Engineer: The surface this binder covers is mostly helical, a hydrophobic patch bordered by loops and charged side chains. It belongs to a DUF7344 domain-containing protein from Halobacteria.

The target sequence is: MNEGPFAFDTVLDLCGDTHRRIVLAVLAEEQRPLTVNDLTRTILTHNHHTAVTEASEGMLTEIRSSLYDTHIPKLESAGVIDYDPERKLVEPTEQFDRLQPHLSAILGIDPNLDDSIEL

The starting minibinder, 75 residues long, is: SNYYNITKEEARADLLAQAEKVRIDDGLDDPLFFVNLAIKFFQVALKQLTDPKEIKGIKTRLKVAQEVKAELEAQ

Here is the predicted structure of the unmutated complex.
Amino acid sequence: MNEGPFAFDTVLDLCGDTHRRIVLAVLAEEQRPLTVNDLTRTILTHNHHTAVTEASEGMLTEIRSSLYDTHIPKLESAGVIDYDPERKLVEPTEQFDRLQPHLSAILGIDPNLDDSIEL
Amino acid sequence: SNYYNITKEEARADLLAQAEKVRIDDGLDDPLFFVNLAIKFFQVALKQLTDPKEIKGIKTRLKVAQEVKAELEAQ
């Protein structure tokens, strides 16, 4: 029986997916609304080292599908983002701000993130 | 709450169950990486917590995670 939406198990569960960790990292760095396209570009840059114009349609489709079907719903259900589907905007919440010390520390050990190009 | 009032046996079971859930749900096939995430998370939590009951619970979870890390490294 856990207190509040930022139970420690919830935070660790959010960090299980490589693409979702990249989303969390860019939201932590930017602290402003980002579009789904912004998130897609960030994932391509940091995980695949690929520009949007060079990515295959299959890769783009997989990234966007996972954002819409899995990552955004999971982040929203955890209370860390608000999603506006008409504007395709993902905005960090006040609850996200409480997570930031944990996210910063956790993301600092992720070998898939480049410390010199933090967003 | 049960999150903080925890034995070492329960903390180990929770950690391993969560690692398995993340492996299944997200494809994270690297239990050592997950345990390192958990250790970092618990270390940050200890710097921020002030309630003695919560601190005791997180210290138990951290110690268990460090033991599991050592076991994984010994494989």

Analyst: The binder's helix 1 runs past target D9, D13 and R20, while helix 2 covers target L12, I106 and I109. All structures and binding outcomes here are computed predictions, not measurements.

Engineer: Each step modifies the best design so far, the template. If Q18→M in helix 1 is the only difference, does binding stay the same?

Analyst: Yes, it is predicted to stay about level, so the template stands. Glutamine hydrogen-bonds to the backbone of target D9 and rests against D9 and L12. Methionine gives up that bond and lies against target D9 and D13, apparently an even trade.

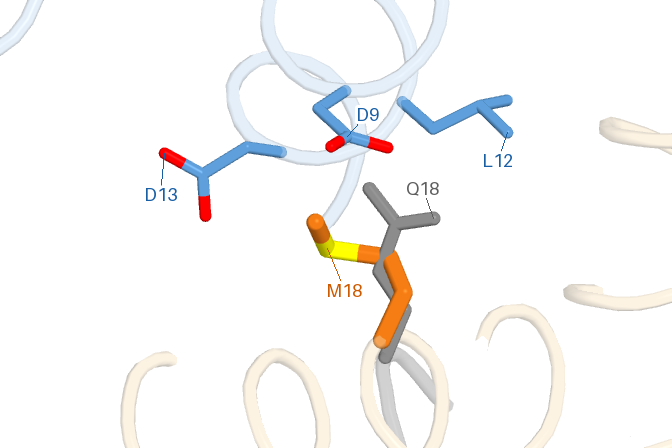
Q18→M beside target D9, L12 and D13, with the old side chain gray, the new one orange and target residues blue. These views use one predicted model apiece and draw its polar contacts as dashes; the discussion ignores those that don't recur across predictions.

Engineer: Would K21→H in helix 1, together with K40→V in helix 2, hurt binding?

Analyst: No, the pair is predicted to help, and it enters the template. Histidine replaces a salt bridge to target D13 with a hydrogen bond. Binder D25 and D26 gain salt bridges to target K74, perhaps because binder K21 no longer repels it. Valine keeps lysine's contacts with target A105 and I109 and adds I106. This step alone cannot divide the credit.

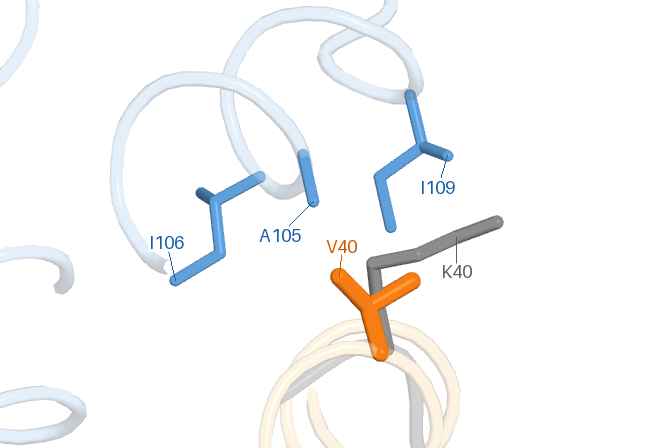
K40→V with target A105, I106 and I109.

Engineer: Is a variant with Q18→K and A38→W worth synthesizing for tighter binding?

Analyst: No, it is expected to bind worse. Lysine trades the backbone hydrogen bond to target D9 for a salt bridge. In helix 2, alanine touches target F8, whereas tryptophan meets target L12, which binder F34 loses. The large ring may crowd its neighbor, though either substitution could be responsible.

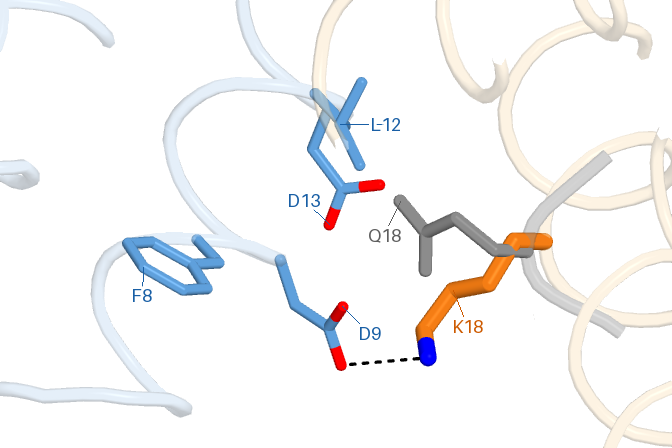
Q18→K with target F8, D9, L12 and D13.

Engineer: With D26→Y and V40→S, does binding remain the same?

Analyst: No, predicted binding falls sharply. Binder D26, in helix 1, forms salt bridges with target R20 and K74. Tyrosine loses both and hydrogen-bonds to target D13 instead. Serine only grazes target A105 and I109, where valine sits snugly. Losing charge pairing and hydrophobic contact together probably explains the drop.

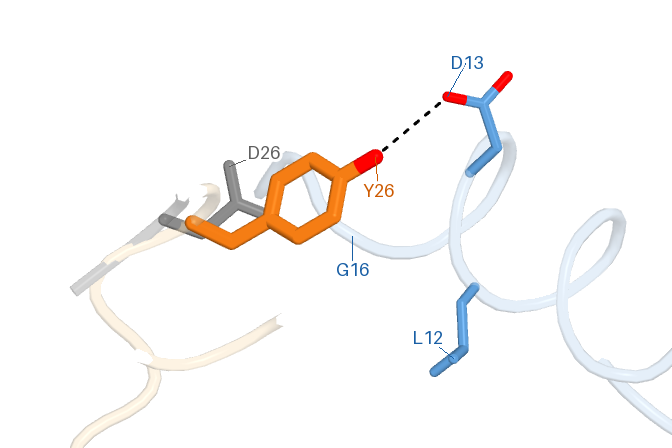
D26→Y with target L12, D13 and G16, the old binder laid onto the new pose.

Engineer: Would N36→W in helix 2 hurt how the binder sticks?

Analyst: Yes, it is predicted to hurt. Asparagine hardly reaches target I109, while tryptophan rests against it. That added contact does not explain the decline.

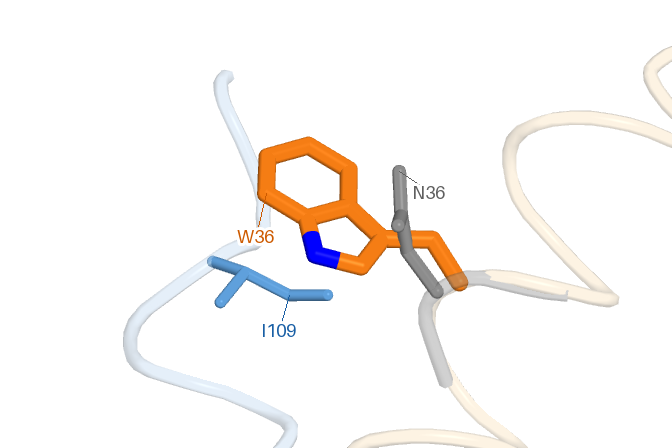
N36→W with target I109.

Engineer: Is L49→V, in the loop after helix 2, worth making?

Analyst: Probably not, as modelled binding looks unchanged. Leucine and valine both touch target P5, so the shorter side chain seems to do the same job. The template keeps leucine.

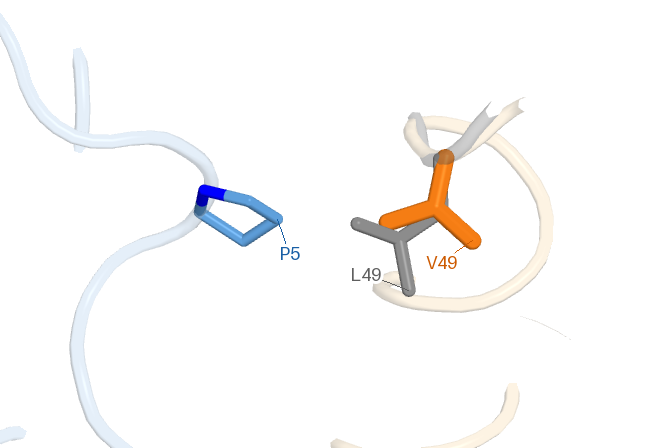
L49→V with target P5.

Engineer: If the substitution is L49→Y instead, does binding stay the same?

Analyst: No, it is predicted to increase, and Y49 joins the template. The partner is still target P5. Aromatic rings often stack well against proline, which may give tyrosine its advantage over both leucine and valine.

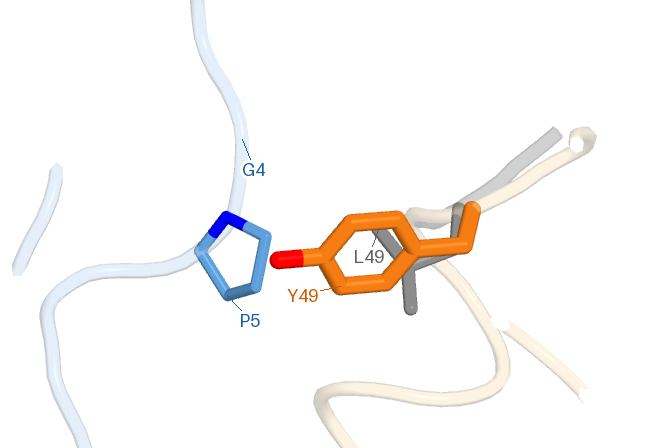
L49→Y with target G4 and P5.

Engineer: Would F34→M in helix 2 weaken binding?

Analyst: Yes, that is the prediction. Both side chains touch target L12, but with methionine, binder F41 loses target L12 and binder L37 loses target I109. Despite new contacts elsewhere, the rigid ring may support the surrounding packing better than a flexible chain.

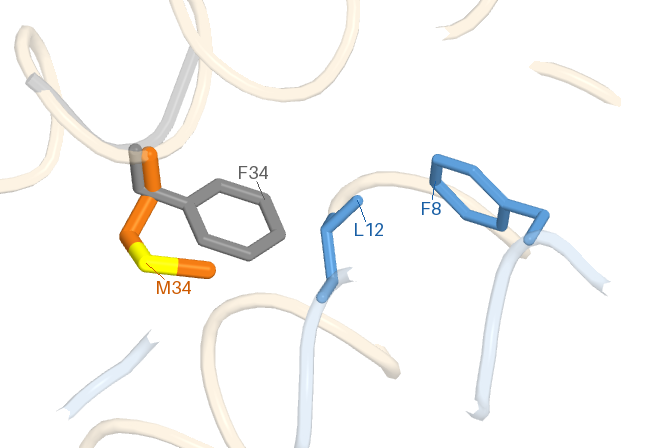
F34→M with target F8 and L12.

Engineer: Is A38→M worth synthesizing?

Analyst: No, it is expected to bind worse. The side chain's contact moves from target F8 to L12, and binder H21 loses its hydrogen bond to target D13. As with the tryptophan variant, a plausible reading is that this position has little room for bulk.

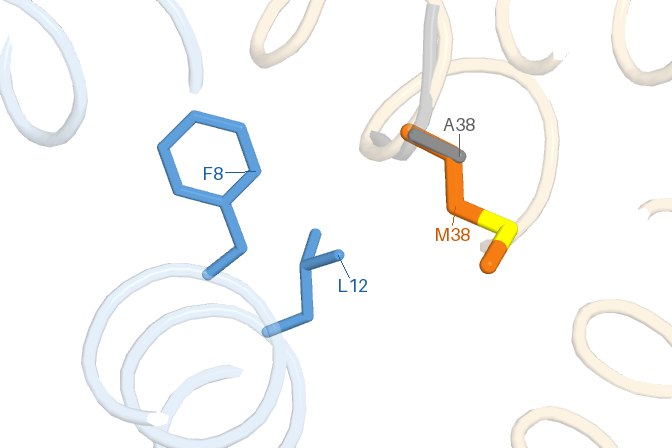
A38→M with target F8 and L12.

Engineer: Do D26→H and Y49→M together leave binding unchanged?

Analyst: No, computed binding is far weaker. Histidine hydrogen-bonds to target D13 but forfeits the salt bridges to target R20 and K74. Methionine lets go of target P5 and finds no lasting partner. Both replacements of binder D26 accompany large losses, though neither comes alone.

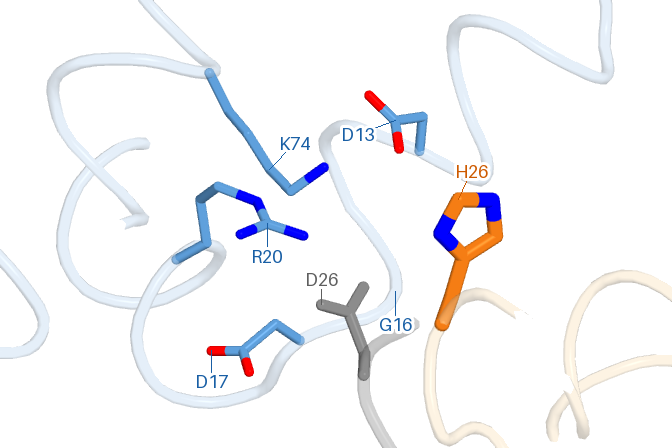
D26→H with target D13, G16, D17, R20 and K74.

Engineer: Would F33→D and A45→H, both in helix 2, hurt?

Analyst: Yes, they are predicted to hurt badly. In the template, binder F33 lies against target R21, D110 and P111, while binder A45 just brushes target H102. The variant cannot be placed reliably on the target, so its contacts are unknown. Replacing a ring with a negative charge near target D110 may contribute.

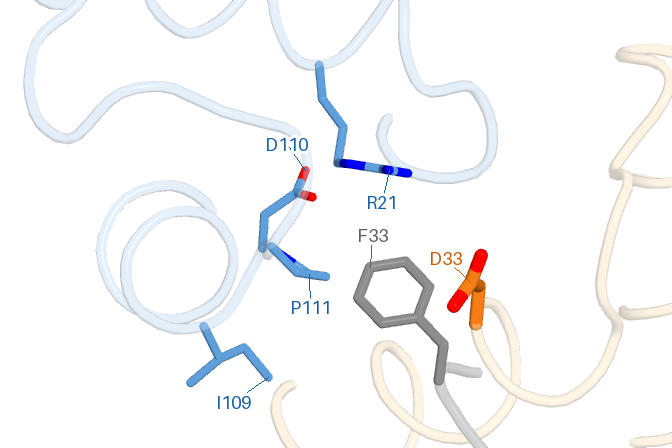
F33→D with target R21, I109, D110 and P111.

Engineer: Is V40→K, restoring the starting residue, worth making for tighter binding?

Analyst: No, the prediction is weaker binding. Lysine reaches the same target residues as valine, A105, I106 and I109, but presumably its charge suits that nonpolar patch less well. This step isolates position 40 and suggests that valine contributes to the earlier paired gain.

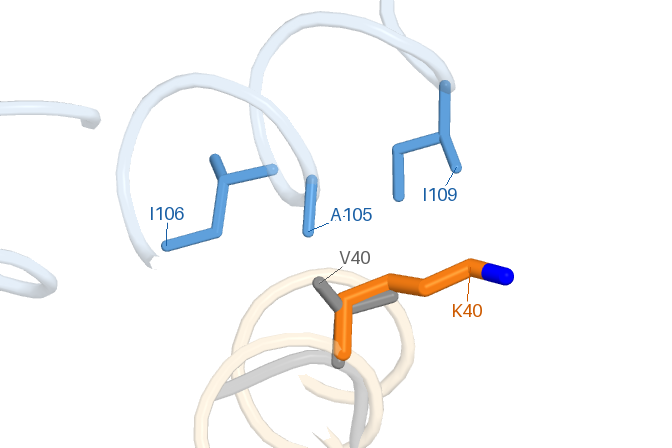
V40→K with target A105, I106 and I109.

Engineer: If V44→S in helix 2 is the only difference, does binding hold steady?

Analyst: Yes, it is modelled as about the same, and the template keeps valine. Valine leans on target P101 and H102. Serine hydrogen-bonds to that histidine and to the proline's backbone, which may offset the smaller nonpolar surface.

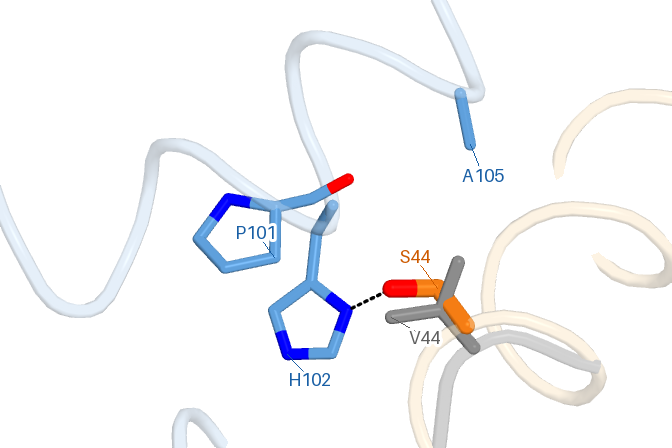
V44→S with target P101, H102 and A105.

Engineer: Would Q48→T, at the end of helix 2, hurt?

Analyst: Yes, it is expected to weaken binding. Glutamine skims target P5, P101 and H102, while threonine makes no consistent contact. Its shorter reach or poorer fit in a helix could matter, since such light contacts explain little.

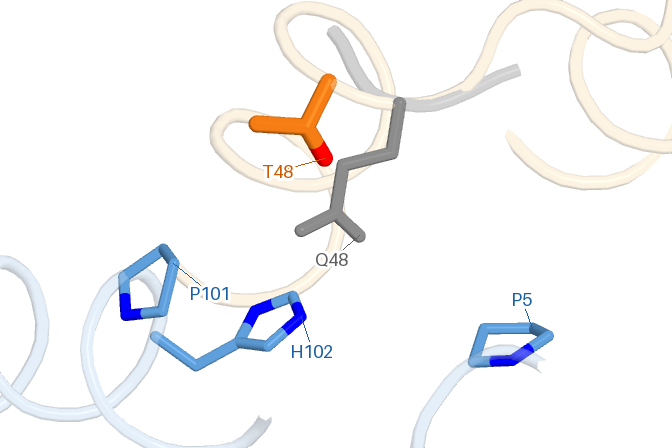
Q48→T with target P5, P101 and H102.

Engineer: Is the A45→D variant worth synthesizing?

Analyst: Yes, likely so. It is predicted to bind better and becomes the template. Alanine scarcely reaches target H102, whereas aspartate hydrogen-bonds to it. A carboxylate is a good partner for histidine's ring, and that bond probably accounts for the gain.

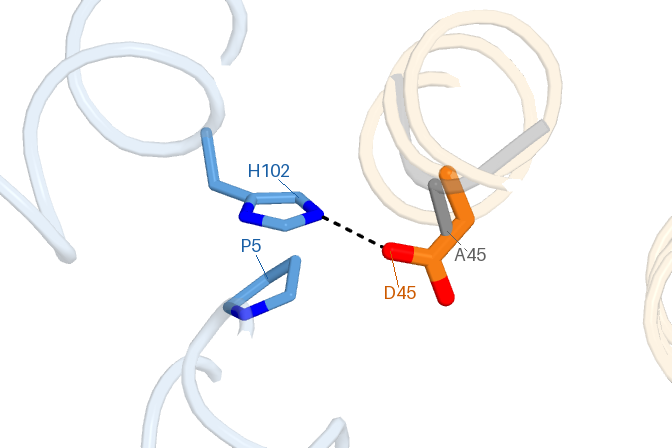
A45→D with target P5 and H102.

Engineer: With F33→D and V40→S together, does binding remain the same?

Analyst: No, predicted binding drops steeply. Aspartate loses phenylalanine's contacts with target R21 and D110, and serine loses valine's with target A105, I106 and I109. Neither finds a stable partner, and the binder shifts on the target. Removing both hydrophobic side chains likely loosens helix 2, though their separate costs are unknown.

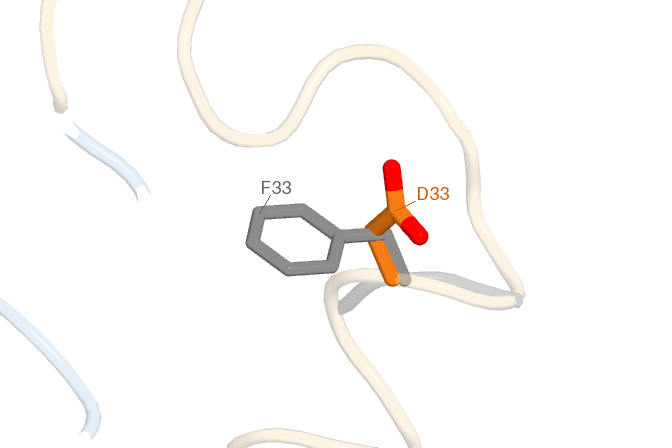
F33→D with the old binder laid onto the new pose and no target residue close enough to draw.

Engineer: Which design ranks highest overall?

Analyst: The one carrying K21→H, K40→V, L49→Y and A45→D. Its predicted binding is far better than the start's, and its interface is modelled with confidence.

Its sequence is: SNYYNITKEEARADLLAQAEHVRIDDGLDDPLFFVNLAIVFFQVDLKQYTDPKEIKGIKTRLKVAQEVKAELEAQ

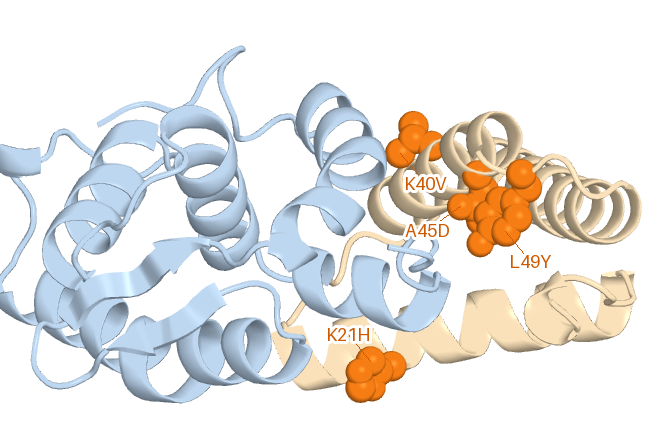
The whole final complex, with the target pale blue, the binder pale orange and side chains that differ from the start as orange spheres.

Engineer: What does this target want from a binder?

Analyst: The predictions favor a hydrophobic face on helix 2, where binder F34, L37 and F41 together cover target F8, L12, I106 and I109. On that face they prefer an aromatic ring at 34, a small residue at 38 and nonpolar valine at 40. Toward the edge, they favor aspartate at 45 for target H102 and tyrosine at 49 for target P5.

They also appear to favor binder F33 against target R21, and acidic binder D26 near target R20, though that evidence comes from paired substitutions. Binder positions 18 and 44 are more forgiving, accepting methionine and serine respectively. In the binder, the predictions argue against bulk at 36 or 38, threonine at 48, losing the acid at 26, and polar or charged side chains at 33 and 40.